# Tuning a minibinder against a Streptomyces anti-sigma factor antagonist

The target was an anti-sigma factor antagonist from Streptomyces.

Target sequence: MVTESARRPETLKVVTTATDGITVITVTGEIDQNSAPPLTGALQSAARGERPRIVVDMRQVTFIDSSGINDFLTARRDLAAAGGWLRLAGVPDRVLRILTIVGLDTVIGCYPSLRDALNAPDLSG

Starting binder sequence: SAFDEILLAHVPPQAQPPFRRLVEAEERGASPEEVEYLHERFLEALGGDLSWVRRVFRAEEEEAAQ

Predicted complex (target, then binder):
């Protein structure tokens, strides 16, 4: 039995907290196919609530690839279907530039800071 | 910008001309309507291909390591 990539050490740290009925998922490191399961799990767990409202704090994210982008889009779709929303906070400039040019920010709100993401009205931006 | 130059080198060849036009329009402060139009042309040319994204970060890491 070979499970070479199933438990590969990851540089991604995922911490979930809550404030004022909003789930805050803080992510540190690189988001890719190998590191995504902790993030995907946190997103799916948070989505099971009523009107799930999730902010992903991206300040310490250093890398994202197509799998990470698609995971956010899937989470956004699932959360909207449950009456909630997904927001990204503090996306570093290089990551944000990529998200912007591929159009992710047109469907997922990106905010300069965690505070801004938590305080934003529920209107589309 | 230096990062936009890395992006240009790694987006798919078919998307490079529209990406260049988009960046140039942004740098000259073109209207939001023109920037949106050019962005749509880039997305259309990109065709949903995101395979290049990870290569951008690798190229940047190689430059920083020198």
């Amino acid at each position: 039995m070979v499970t070479e990539s199933a438990r590969r050490p990851e540089t991604l740290k995922v911490v979930t907290t809550a404030t004022d009925g909003i789930t805050v998922i803080t992510v540190t490191g690189e988001i890719d196919q190998n590191s995504a399961p902790p993030l995907t799990g946190a997103l799916q767990s948070a989505a099971r609530g009523e009107r799930p409202r999730i902010v992903v704090d991206m300040r310490q994210v250093t890398f994202i690839d197509s799998s990470g982008i698609n995971d956010f889009l899937t989470a956004r779709r699932d959360l909207a279907a449950a009456g909630g929303w997904l927001r990204l906070a503090g996306v570093p400039d290089r990551v944000l530039r990529i998200l912007t040019i591929v159009g992710l920010d047109t469907v997922i709100g990106c905010y300069p800071s965690l505070r801004d993401a938590l305080n934003a009205p529920d209107l589309s931006g | 910008s230096a990062f936009d130059e890395i992006l240009l080198a790694h987006v798919p060849p078919q998307a490079q001309p529209p990406f260049r036009r988009l960046v140039e329009a942004e740098e000259r402060g073109a209207s939001p309507e023109e920037v949106e139009y050019l962005h749509e042309r880039f997305l259309e040319a990109l065709g949903g291909d995101l395979s290049w994204v990870r290569r951008v970060f690798r190229a940047e890491e190689e430059e920083a390591a020198q």

Every structure and outcome described here was predicted by computer, and none has been confirmed by experiment.

## 1. L7Y

The substitution L7Y was predicted to diminish binding sharply. In the starting design, Leu7 on the binder's first helix rested against the target's Ile101. With tyrosine there, the binder could not be placed reliably on the target. The larger, more polar ring may not have fitted a space suited to an aliphatic side chain. The starting sequence remained the working design.

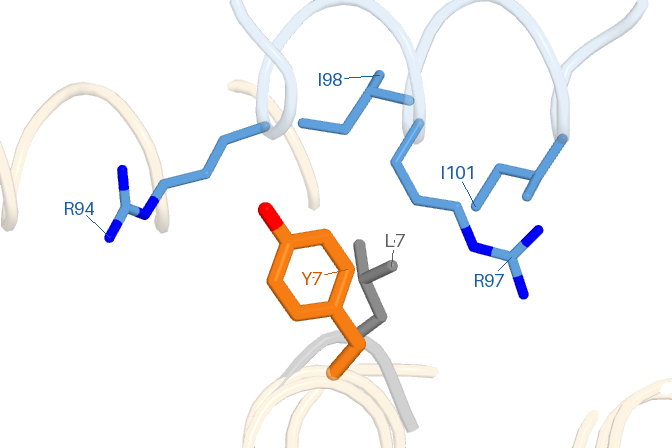
L7Y overlaid on the earlier design's pose, with the old side chain in gray, the new one in orange and target residues Arg94, Arg97, Ile98 and Ile101 in blue. Each close-up shows one of several predicted models, with close polar atoms joined by dashes; the description keeps to bonds found in a majority of the models.

## 2. D4V and L50Y

Together, D4V and L50Y were strongly disfavored by the calculation. Binder Asp4, on helix 1, had formed a salt bridge with target Arg97, while the loop residue Leu50 lay against target Ser66, Ile69 and Val102. No dependable binding geometry emerged. Either the lost charge or the extra bulk in the loop could have been responsible, and neither substitution was kept.

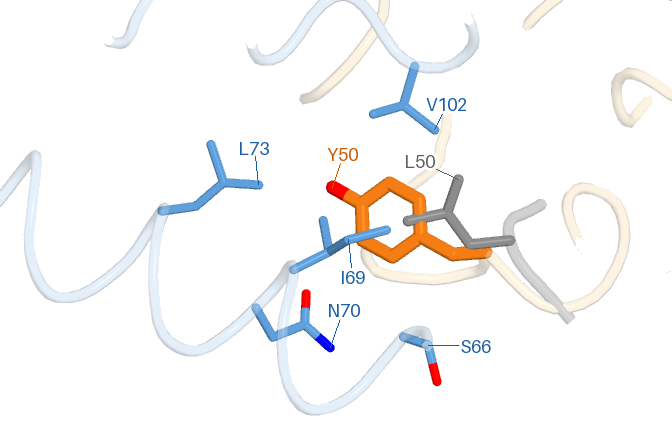
L50Y beside target Ser66, Ile69, Asn70 and Val102.

## 3. L7V and F57M

With L7V and F57M, the modelled interaction got much stronger. Binder Val7 still reached target Ile101. On helix 4, Phe57 had touched target Phe63, Ile64, Val95 and Ile98, of which Met57 retained Phe63 and Ile98. Nearby, binder Val53 and Arg54 settled against target Asp65, and Arg54 gained a salt bridge to target Asp32, although binder Trp52 lost touch with Ile101.

Slimmer hydrophobic side chains may have let helix 4 seat more comfortably, but the credit cannot be divided between them. Both entered the working design.

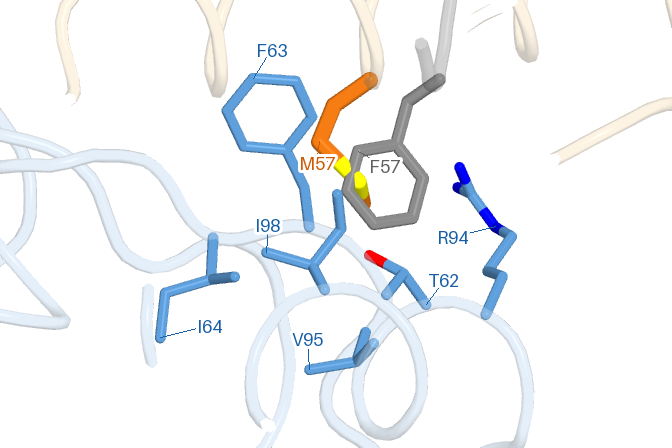
F57M among target Phe63, Ile64, Val95 and Ile98.

## 4. L50R and R58P

The variant carrying L50R and R58P was expected to be a far weaker binder and was set aside. Binder Leu50 had covered target Ser66, Ile69 and Val102, and binder Arg58 had leaned on target Phe63. The new contacts were too uncertain to read. Arginine brought charge to a largely nonpolar patch, and proline tends to disrupt helices, so both were plausible causes.

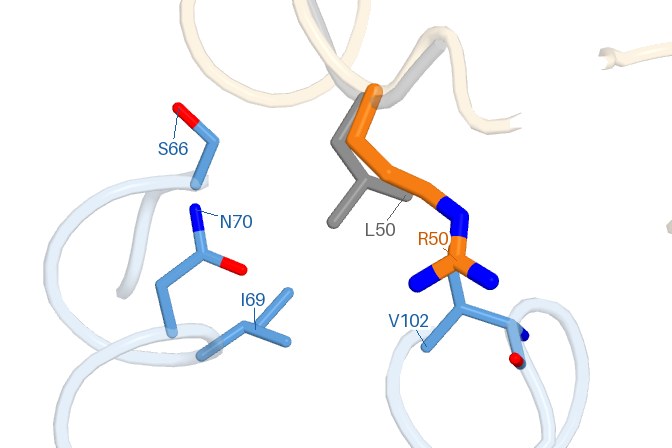
L50R superimposed on the earlier pose, near target Ser66, Ile69 and Val102.

## 5. E60K

E60K made the modelled interaction much weaker. Glu60, on binder helix 4, had sat against target Arg94, and the lysine version found no trustworthy placement. Repulsion between neighboring positive charges is a reasonable explanation. The working design stayed as it was.

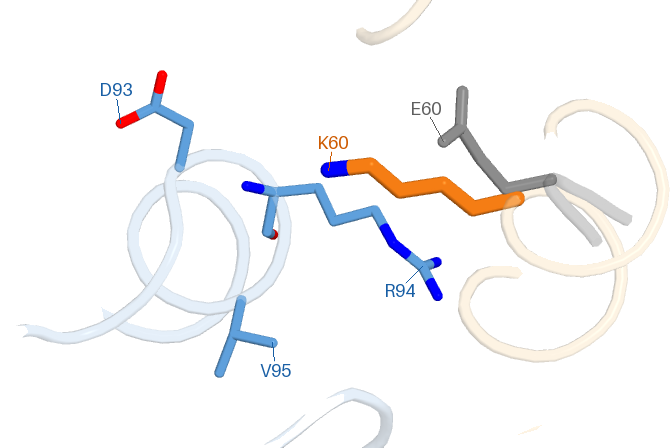
E60K laid over the earlier pose, with target Asp93, Arg94 and Val95.

## 6. E60A

E60A was predicted to boost binding. Like the glutamate before it, binder Ala60 touched target Arg94, and its backbone now also made a hydrogen bond to that residue. Alanine is small and suits helices, so it may have let the arginine approach the main chain without the repulsion expected from lysine. A negative charge was evidently unnecessary here. E60A joined L7V and F57M in the working design.

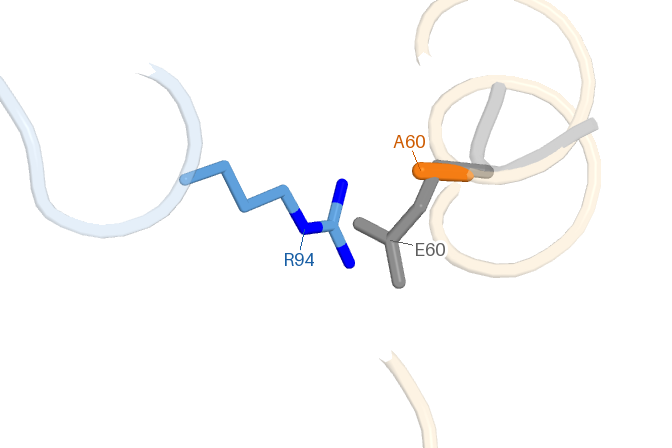
E60A next to target Arg94.

## 7. R54F

The calculation heavily disfavored R54F, and it was not retained. From helix 4, binder Arg54 had made salt bridges with target Asp32 and Asp65 while lying against Phe63 and Asp65. The phenylalanine variant gave no reliable complex. Its ring could in principle pack against target Phe63, but it offered no polar group to the aspartates, which may explain the result.

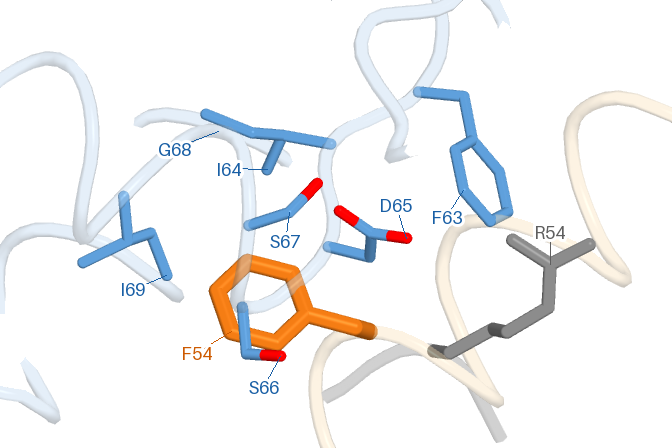
R54F mapped onto the earlier pose, near target Phe63, Ile64, Asp65 and Ser66.

## 8. V56A and M57Q

Combining V56A with M57Q gave what was expected to be a weaker binder. Binder Val56 had only grazed target Ile98, and Ala56 made no consistent contact. Gln57 kept methionine's contact with target Phe63, reached Ile98 and hydrogen-bonded to the backbone of Ile64, while binder Ala60 stopped packing against target Arg94.

The new hydrogen bond may not have repaid the cost of burying a polar amide, though trimming Val56 could also have mattered. The pair was dropped.

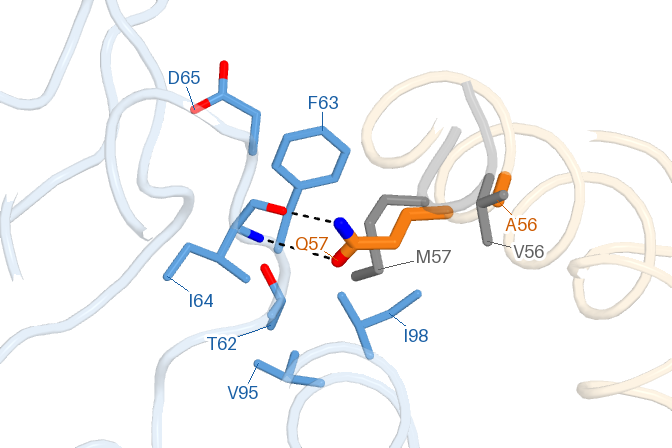
M57Q and V56A with target Phe63, Ile64, Val95 and Ile98.

## 9. L43W

Predicted binding fell steeply with L43W. On binder helix 3, Trp43 touched target Val102 just as leucine had, but contacts suffered elsewhere. Binder His39 lost its hydrogen bond to the backbone of target Ile101, and binder Leu50 came away from target Ile69 and Val102. The bulky indole probably pushed the neighboring surfaces apart, so the working design kept Leu43.

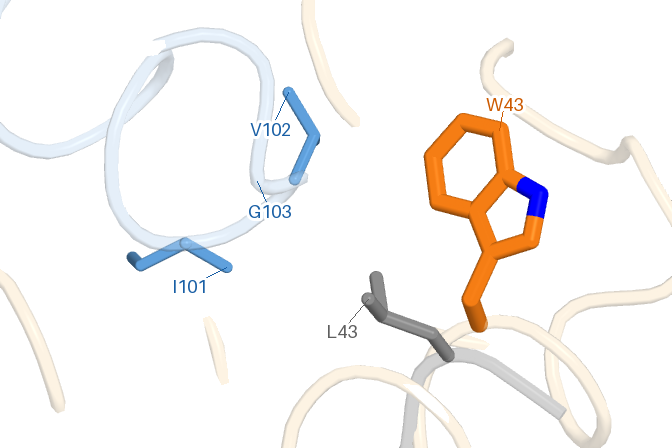
L43W alongside target Ile101, Val102 and Gly103.

## 10. F3W and E61A

The modelled interaction became far weaker with F3W and E61A, and neither was carried forward. Binder Trp3 met the same target residues as Phe3: Arg94, Arg97 and Ile98. Replacing binder Glu61 removed a negative charge close to target Glu30 and left Ala61 without a stable contact.

Elsewhere, binder Arg54 lost its salt bridge to target Asp32, and binder Ala60 its backbone hydrogen bond to target Arg94. A shift in seating may have outweighed any relief from repulsion, but the variant did not show which substitution caused it.

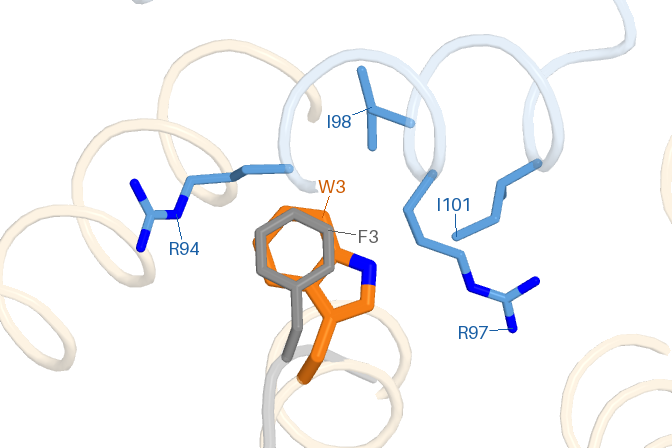
F3W beside target Arg94, Arg97, Ile98 and Ile101.

## 11. F19K

F19K was expected to produce a much weaker binder. Phe19 had reached from binder helix 2 to target Ile101, and with lysine the position of the binder was left uncertain. A charged amine is costly to bury, so it probably suited this hydrophobic contact poorly. Phe19 stayed.

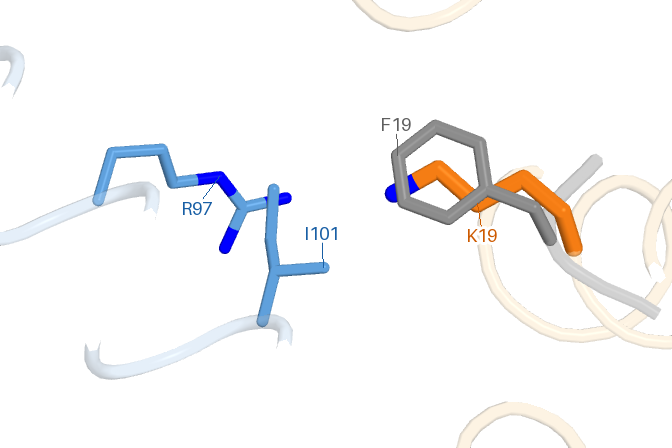
F19K overlaid on the earlier pose, with target Arg97 and Ile101.

## 12. R54M

R54M was predicted to diminish binding greatly and was left out. No credible arrangement replaced the one in which binder Arg54 engaged target Asp32, Phe63 and Asp65. Methionine resembles the long, flexible stem of arginine but lacks its polar tip. As with phenylalanine, hydrophobic packing alone seemed insufficient beside these acidic residues.

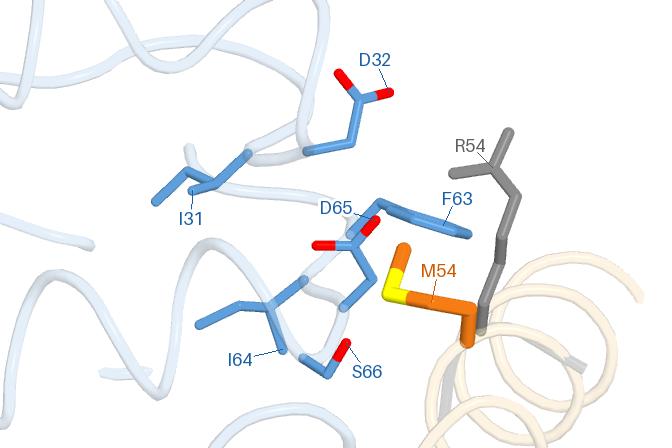
R54M superimposed on the earlier pose, near target Asp32, Phe63 and Asp65.

## 13. R54Y

R54Y left the modelled interaction about as strong as before. Binder Tyr54 preserved the packing against target Phe63 and Asp65 but gave up the salt bridges to Asp32 and Asp65, so those were not indispensable.

Tyrosine and arginine both end in a polar group, unlike phenylalanine and methionine, and that may be what this acidic site needs. The contacts did not settle the matter, since they showed no hydrogen bond from the hydroxyl. The working design retained Arg54.

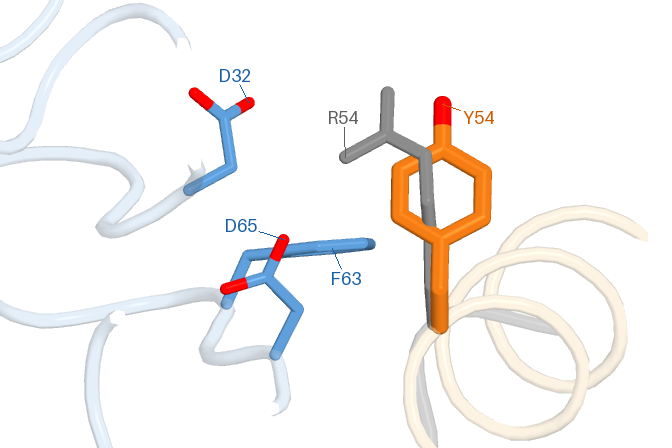
R54Y with target Asp32, Phe63 and Asp65.

## 14. F42R

F42R was disfavored by a wide margin in the calculation. Phe42, on binder helix 3, had joined Val7 and Phe19 around target Ile101. The arginine variant could not be positioned with any certainty and was discarded. Much like F19K, it suggested that this hydrophobic cluster tolerates charge poorly, whether at the interface or within the binder's own fold.

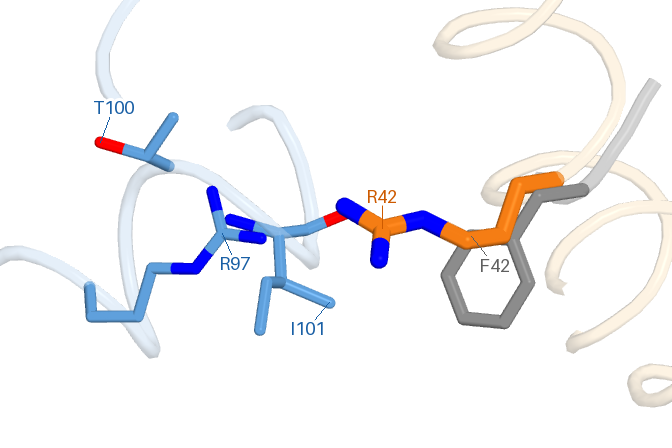
F42R laid over the earlier pose, beside target Arg97, Thr100 and Ile101.

## 15. F3E and M57F

Pairing F3E with M57F brought a large drop in predicted binding. Binder Phe3 had rested on target Arg94, Arg97 and Ile98, and Met57 on target Phe63, but the variant yielded no dependable contacts. Glutamate might look attractive beside arginines, yet it sacrifices the ring's broad packing surface. Restoring Phe57 may also have undone part of the gain in variant 3. The effects could not be separated, and neither substitution was adopted.

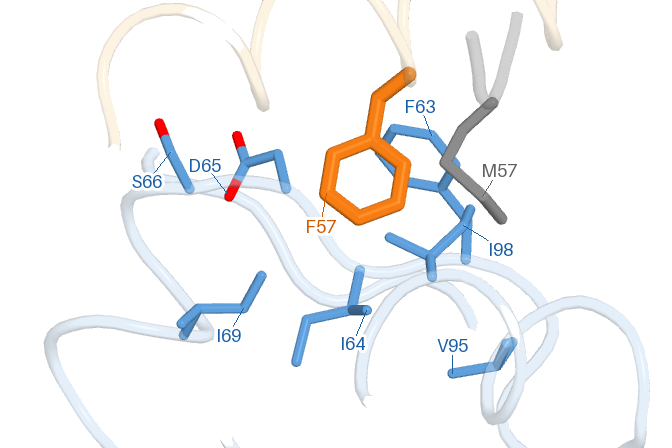
M57F among target Phe63, Ile64, Val95 and Ile98.

## 16. R58M and A60E

With R58M and A60E, the design was expected to bind far more weakly. Binder Met58 still touched target Phe63 but lacked arginine's salt bridge to target Glu30. Binder Glu60 formed a salt bridge with target Arg94 in place of alanine's packing and backbone hydrogen bond.

The changes spread further. Binder Phe3 traded target Arg94 for Ile101, and binder Glu26 lost its salt bridge to target Arg97. Binder Met57 gained contact with target Ile98 and a backbone hydrogen bond to Arg94. Variant 6 suggests that returning to glutamate contributed to the decline, and the lost pairing with Glu30 may have added to it. The working design was unchanged.

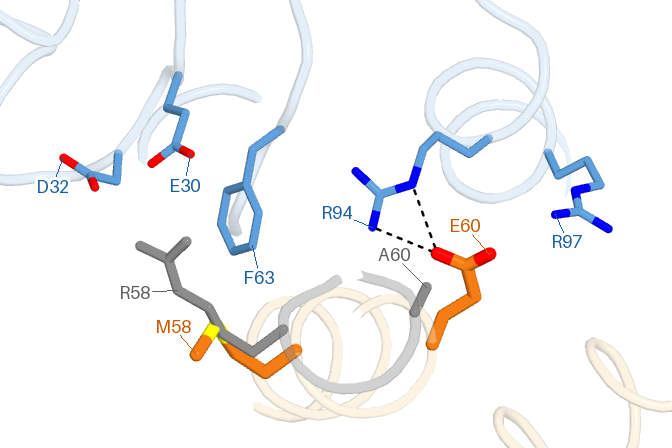
R58M and A60E with target Glu30, Asp32, Phe63, Arg94 and Arg97.

## The resulting design

The best design overall was variant 6, carrying L7V, F57M and E60A. It was predicted to bind much more strongly than the starting sequence, and its interface was modelled with confidence.

Final binder sequence: SAFDEIVLAHVPPQAQPPFRRLVEAEERGASPEEVEYLHERFLEALGGDLSWVRRVMRAAEEEAAQ

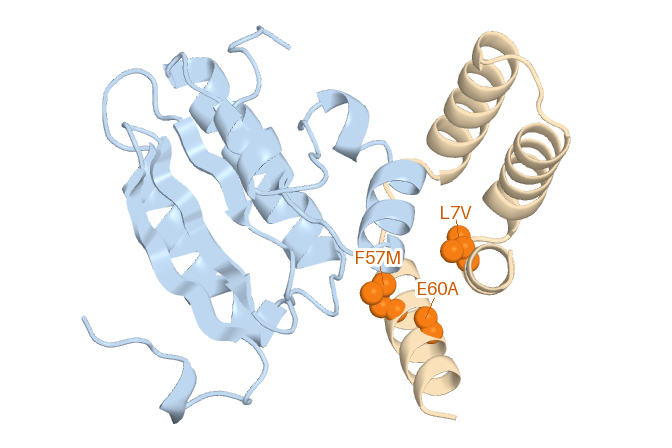
The whole final complex, with the target in pale blue, the binder in pale orange and side chains that differ from the start as orange spheres.

## What this target wants from a binder

The predictions favor a closely fitted hydrophobic surface around the target's helical residues Ile98, Ile101 and Val102. Binder Phe3, Phe19, Phe42 and Trp52 supplied the aromatic part, and Val7, Leu43, Leu50 and Val53 the aliphatic part. Polar contacts accompanied this packing: binder Asp4 and Glu26 paired with target Arg97, and binder His39 hydrogen-bonded to the target backbone at Thr100 and Ile101.

Along binder helix 4, the calculations favor arginine or tyrosine at position 54, facing target Phe63 and Asp65, and a small alanine at 60, facing target Arg94. Flexible, nonpolar Met57 did well in combination with Val7. Binder Arg58 appears worth keeping opposite target Glu30, although it was never changed alone.

The predictions argue against large rings at binder positions 7 and 43, positive charge at 19, 42 and 60, and wholly nonpolar side chains at 54. Extra bulk or charge at 3 and 50, glutamine at 57 and proline at 58 also look risky, on evidence from paired substitutions only. Overall, they favor side chains that let the whole interface sit together over those that add size or a local polar bond at their neighbors' expense.